The target was a TipAS antibiotic-recognition domain-containing protein from Lachnospiraceae.

Target sequence: MKNGKKHYIKTVSSEEMQKGYAKVVEWYGGKEQFLSVANNPISKEAAESYNQQFDNLLYKLAAKKVCSPDSSEVRELVSEYGFLMKQLSQIKKEHGLMVAQAQYYRNEKIKPMIDEKYGNGTAEFFAQAFEAFYKDK

Starting minibinder sequence: SKILTVKEVRKLVEKFVDRLEEAVEDGDREEMAEIKDEIEELLVEVQDDPEHIQLLAQAIDLYHAVQPFKNQ

The two are predicted to dock like this:
């Protein structure tokens, strides 16, 4: 079993931390805008609606595991997902957020949960599909 | 596992932003590693709760900020 904390400390420089934090802040247009989104939550009904729409899209995307993650059908679903995430997060540029989603699906604690819900190998397929869509953007 | 309200998740996300800013300013890699672990725990705790979807998206964005760089 890895010691992730010691590995992280050895592999991440202060400069990389600064760049990573600055990117996230830029996606929202500033720290105050990030906090404003957090402090002005969407309604419970809207949250449930977004949740259902993301769930439906992820089930559709999971059904395409037999396809190339770069196929036109998969790209269309990823584009729809990205549009919804942009709306939900109230950001101007969803590119970085969608790349972050690929990292999220590969997290060792999250990946098993996704695969249990949507089927074996699905989290990795999601990550590959998001990477394929955004690799030249 | 814990049961977190939307208000509690919001406070955690707000605290993460402040802690990240300070850790970055101080170059405090040990604190960054702690923040990373805490964000991962939050992601696991709230990922299937519809009420947290917007805050979950923000937490995933902060998770990206604490990952090792991969050419992006």
């Amino acid at each position: 079993m890895k010691n992730g904390k010691k590995h992280y400390i050895k592999t991440v420089s202060s400069e990389e931390m600064q760049k990573g934090y600055a990117k996230v802040v830029e996606w929202y247009g500033g720290k105050e805008q990030f906090l404003s989104v957090a402090n002005n939550p969407i309604s419970k009904e809207a949250a449930e609606s977004y949740n259902q729409q993301f769930d439906n899209l992820l089930y559709k995307l999971a059904a395409k595991k037999v396809c190339s993650p770069d196929s036109s059908e998969v790209r269309e679903l990823v584009s729809e997902y990205g549009f919804l995430m942009k709306q939900l997060s109230q950001i101007k540029k969803e590119h970085g957020l969608m790349v972050a989603q690929a990292q999220y699906y590969r997290n060792e604690k999250i990946k098993p949960m996704i695969d249990e819900k949507y089927g074996n190998g699905t989290a990795e397929f999601f990550a590959q599909a998001f990477e394929a869509f955004y690799k030249d953007k | 596992s814990k049961i977190l309200t939307v208000k509690e998740v919001r406070k955690l996300v707000e605290k993460f932003v402040d802690r990240l800013e300070e850790a970055v300013e101080d170059g405090d890699r040990e604190e960054m590693a702690e923040i990373k672990d805490e964000i991962e725990e939050l992601l696991v705790e709230v990922q299937d709760d519809p009420e947290h979807i917007q805050l979950l998206a923000q937490a995933i964005d902060l998770y990206h900020a604490v990952q090792p760089f991969k050419n992006q």

All structures and binding outcomes described here were predicted computationally, and none was measured in an experiment.

Introducing Gln58Arg into the binder sharply lowered its predicted affinity. In helix 3, Gln58 had rested against the target's Tyr28, Phe34, Val37 and Ala38, hydrogen bonding to the backbones of Phe34 and Ala38. Arginine lost its hold on Ala38, and binder Glu14 lost its hydrogen bond to target Asn39. A long, charged side chain probably fitted poorly in this largely nonpolar site.

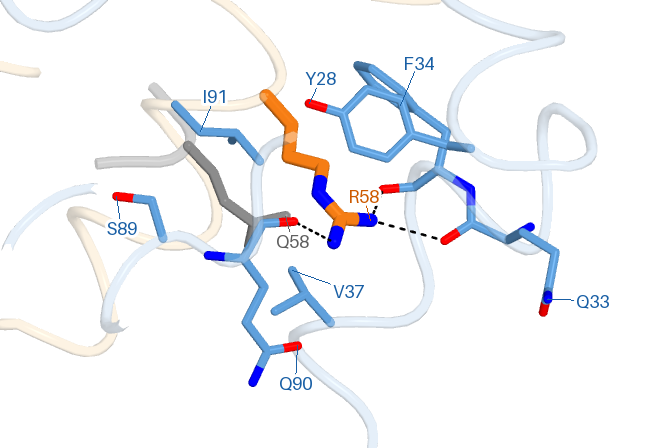
Gln58Arg near target Tyr28, Phe34 and Val37, with the old side chain gray, the new one orange and target residues blue. Only one of the repeated predictions is pictured each time, with dashes for its possible hydrogen bonds; the text goes by what most predictions agree on, which may be fewer bonds.

The Lys36Ile mutant, in helix 2, was predicted to bind more weakly than the baseline, still the starting design. Lysine had lain against target Tyr8, whereas isoleucine made no lasting contact. The shorter, branched side chain may have lacked the reach to cover the ring.

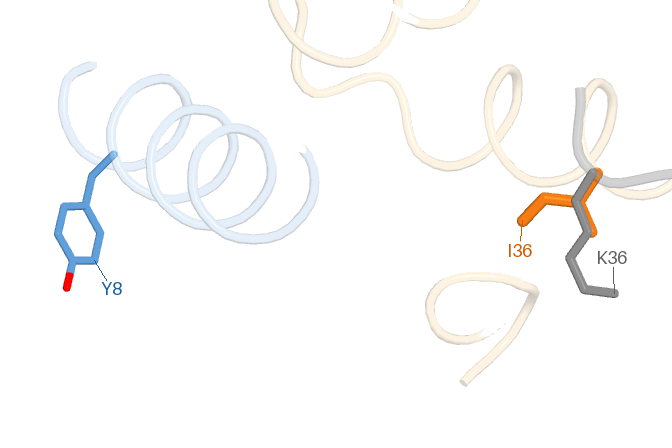
Lys36Ile beside target Tyr8.

The modelled interface of Glu51Lys was better than that of the baseline, and the replacement was carried forward. This loop glutamate had formed a salt bridge with target Lys44, while lysine only grazed target Ala47. The contacts did not explain the gain, but they suggested that the salt bridge was dispensable.

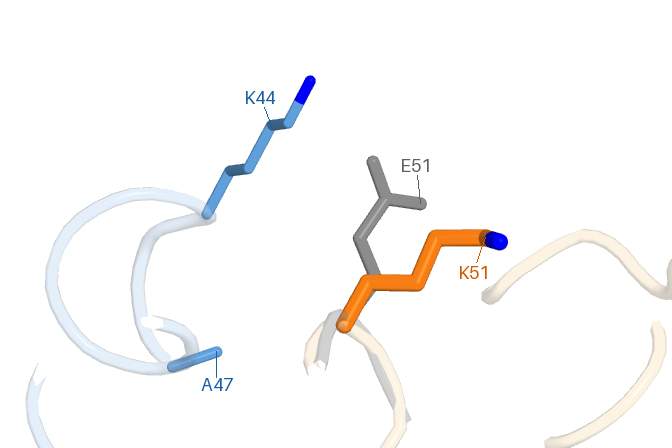
Glu51Lys with target Lys44 and Ala47.

Following Leu62Trp, predicted binding was greatly reduced. Leucine in helix 3 had sat against target Phe34. The tryptophan mutant could not be placed reliably on the target, so its contacts were unknown, though the bulky ring may simply have had too little room.

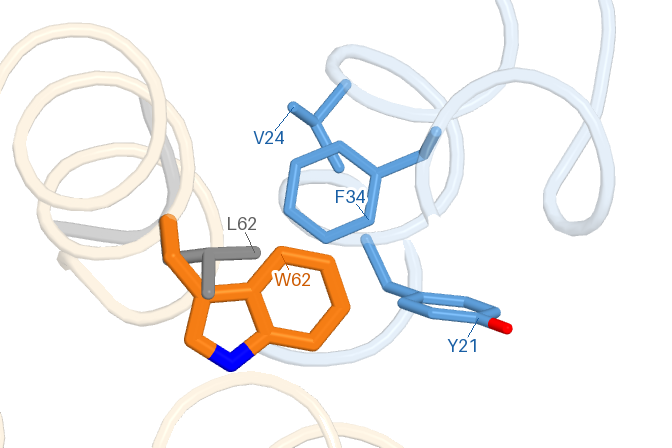
Leu62Trp with target Tyr21, Val24 and Phe34.

As a variant of the baseline, Val17Trp was expected to bind about equally well and was not retained. Valine in helix 1 had touched the target's Lys31 and Phe34. Tryptophan additionally reached Val24 and Val25 and hydrogen bonded to Tyr21. Meanwhile, binder Gln58 lost its bond to the target Ala38 backbone, which may have offset the extra contact.

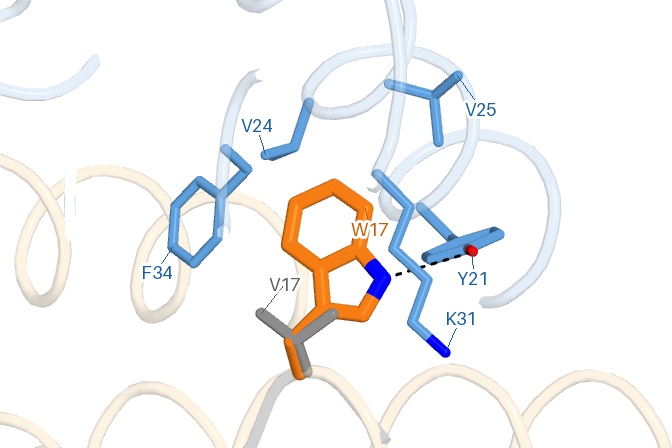
Val17Trp among target Tyr21, Val24, Val25, Lys31 and Phe34.

Predicted engagement of the target strengthened with Asp61Ala, which joined Glu51Lys in the baseline. Aspartate in helix 3 had lain among the target's Trp27, Tyr28 and Leu97, hydrogen bonding to Tyr28. Alanine touched only Trp27. Burying a carboxylate among these hydrophobic side chains probably cost more in lost hydration than the hydrogen bond repaid.

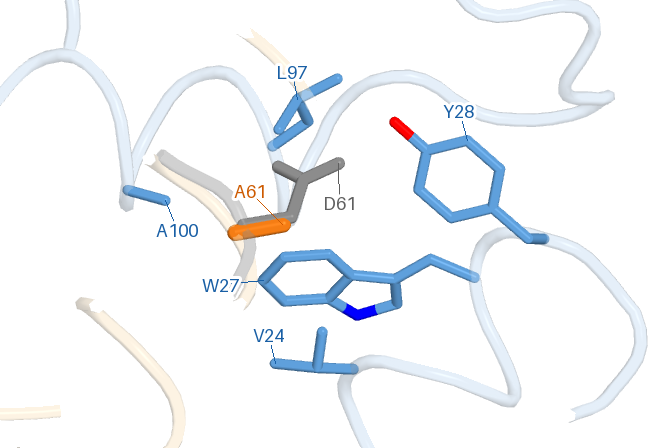
Asp61Ala near target Trp27, Tyr28 and Leu97.

Introducing Gln67Glu left predicted affinity about the same, so the baseline stood. Glutamine, in the binder's tail, had touched target Gln103. Glutamate kept that contact and added a hydrogen bond, but such bonds often bring little where water competes for the same groups.

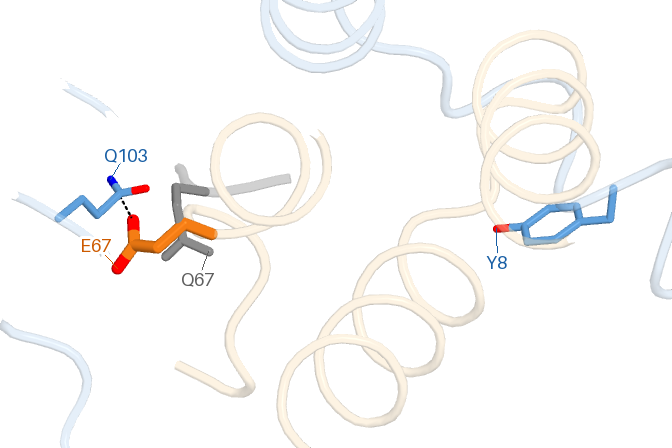
Gln67Glu with target Gln103 and Tyr8.

For His64Phe, in helix 3, computed binding was essentially unchanged, and histidine was kept. It had rested on the target's Trp27 and Ala100 and hydrogen bonded to Gln103. Phenylalanine gave up that bond but touched all these residues as well as Val99, apparently an even trade of polar for nonpolar contact.

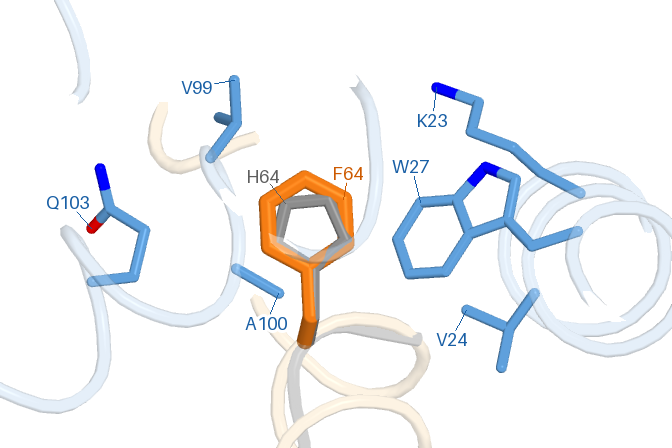
His64Phe among target Trp27, Val99, Ala100 and Gln103.

The modelled interface of Leu55Lys was far worse than that of the baseline. Leucine in helix 3 had covered target Ala38, which lysine scarcely reached. The binder's Arg10 and Glu14 also lost their contacts with target Asn39. Exchanging a hydrophobic side chain for a charged one seemed to loosen this whole patch.

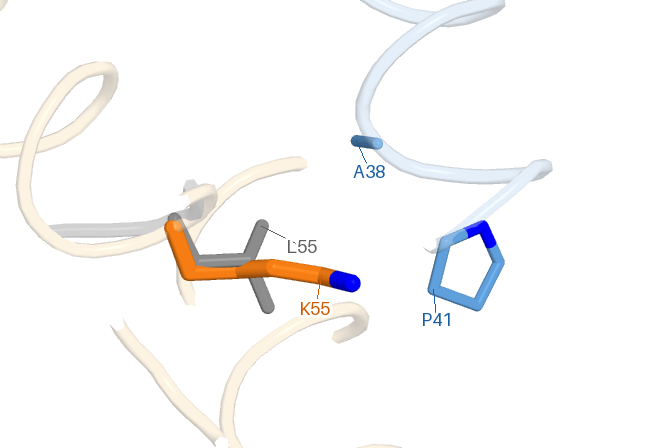
Leu55Lys near target Ala38 and Pro41.

Following Met32Ile, predicted binding was essentially unaltered, and the baseline stayed. Both side chains reached from helix 2 to the target's Tyr8 and Met17, suggesting that either hydrophobic shape could serve here.

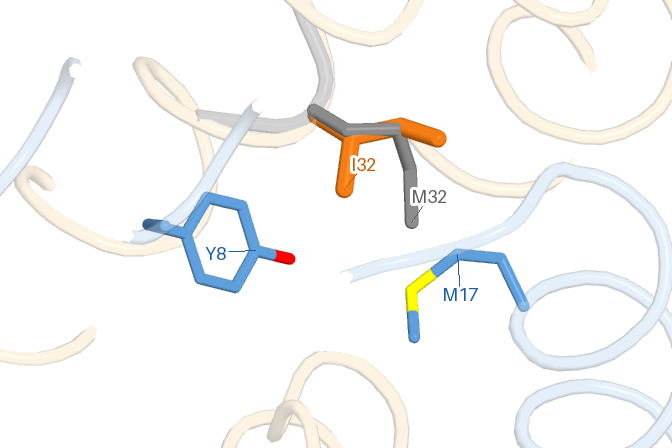
Met32Ile with target Tyr8 and Met17.

As a variant of the baseline, Ile60Ser was a weaker predicted binder. Isoleucine in helix 3 had nestled against the target's Ala100, Gln101 and Tyr104. Serine offered only a hydrogen bond to Gln101, which probably could not make up for the lost nonpolar packing.

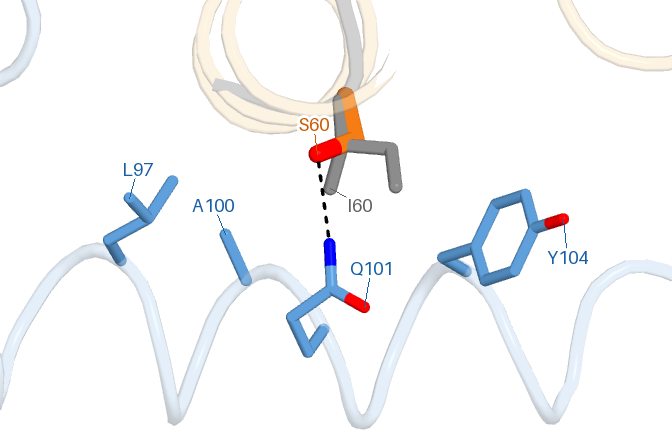
Ile60Ser near target Ala100, Gln101 and Tyr104.

Predicted engagement by the Arg29Val mutant remained much the same, and it was not adopted. In the baseline, this helix 2 arginine touched the target's Ile9 and Val12, while valine touched Ile9 and Met17. Modest nonpolar contact seemed sufficient, with no evident need for the charge.

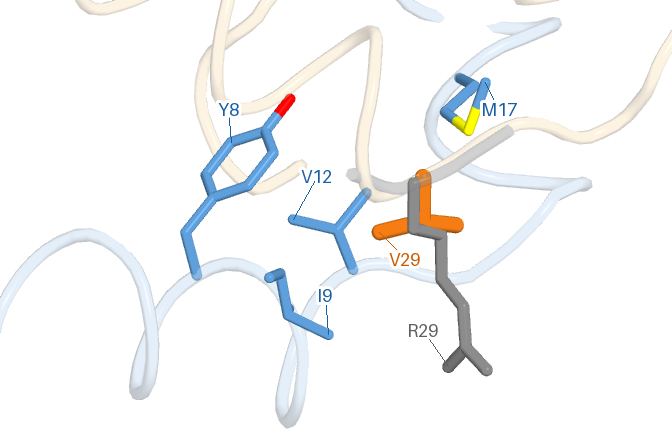
Arg29Val near target Ile9, Val12 and Met17.

Introducing Glu30Arg, also in helix 2, kept predicted affinity near that of the baseline, which stayed in place. Glutamate had touched target Ile9, and arginine found no consistent partner. Tolerance of both the charge reversal and the lost contact suggested that this position contributed little.

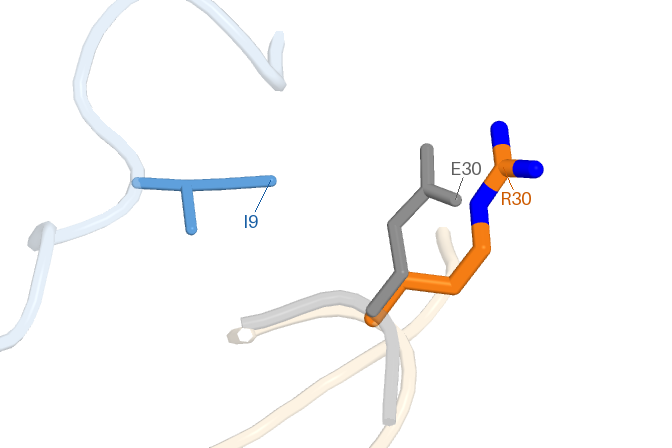
Glu30Arg beside target Ile9.

The Val17Tyr mutant was predicted to bind about as well as the baseline and was set aside. Valine by then touched the target's Tyr21, Lys31, Phe34 and Leu35. Tyrosine kept these contacts and hydrogen bonded to Tyr21, but binder Asp18 lost its salt bridge to target Lys31. As with tryptophan, a larger ring was accommodated without net benefit.

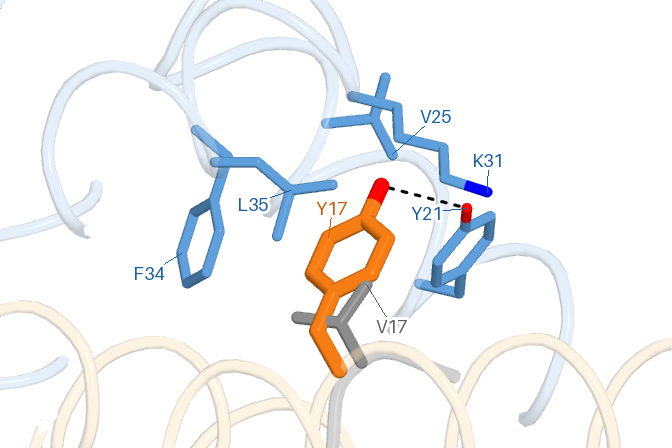
Val17Tyr among target Tyr21, Lys31, Phe34 and Leu35.

The modelled interface of Leu62Thr was worse than that of the baseline. Threonine hardly reached target Phe34, against which leucine had packed, and binder Glu14 lost contact with the target's Leu35 and Asn39. Together with the tryptophan mutant, this suggested a need for a medium-sized hydrophobic side chain.

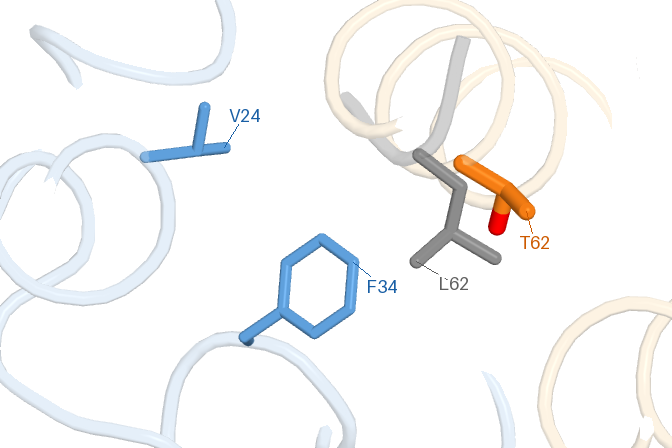
Leu62Thr with target Val24 and Phe34.

Following Phe69Asn, predicted binding was about the same, and phenylalanine remained. It had lain against target Glu16, which asparagine only brushed. An aromatic ring in the binder's tail apparently gained little from this charged neighbor.

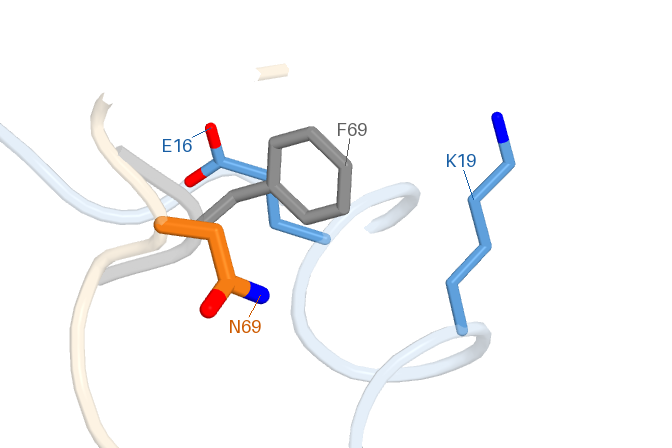
Phe69Asn near target Glu16 and Lys19.

The best design overall carried Glu51Lys and Asp61Ala. Its interface was modelled with confidence, and it was predicted to bind far better than the starting design.

Final binder sequence: SKILTVKEVRKLVEKFVDRLEEAVEDGDREEMAEIKDEIEELLVEVQDDPKHIQLLAQAIALYHAVQPFKNQ

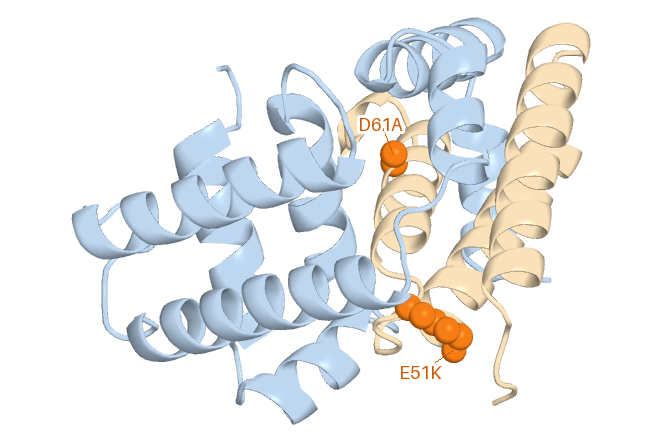
The final complex, with the target pale blue, the binder pale orange and the side chains that differ from the start shown as orange spheres.

The predictions favored a binder whose helix 3 fitted closely against the target's nonpolar surfaces. That meant leucine at binder position 55 over target Ala38, a hydrophobic side chain such as isoleucine at 60 against target Ala100 and Tyr104, and leucine at 62 against target Phe34. Neutral glutamine suited position 58, where it hydrogen bonded to the target backbone. Small, uncharged alanine was preferred to aspartate at 61, beside target Trp27. Outside this helix, the predictions favored the long lysine at 36 for reaching target Tyr8, and lysine over glutamate at 51, for reasons that remained unclear.

Binder positions 17, 29, 30, 32, 64, 67 and 69 tolerated the replacements tried, and added rings or hydrogen bonds there brought no predicted gain. The changes to avoid, according to the predictions, were positive charge at 55 or 58, negative charge at 61, a shorter branched residue at 36, small polar residues at 60 or 62, and a bulky ring at 62.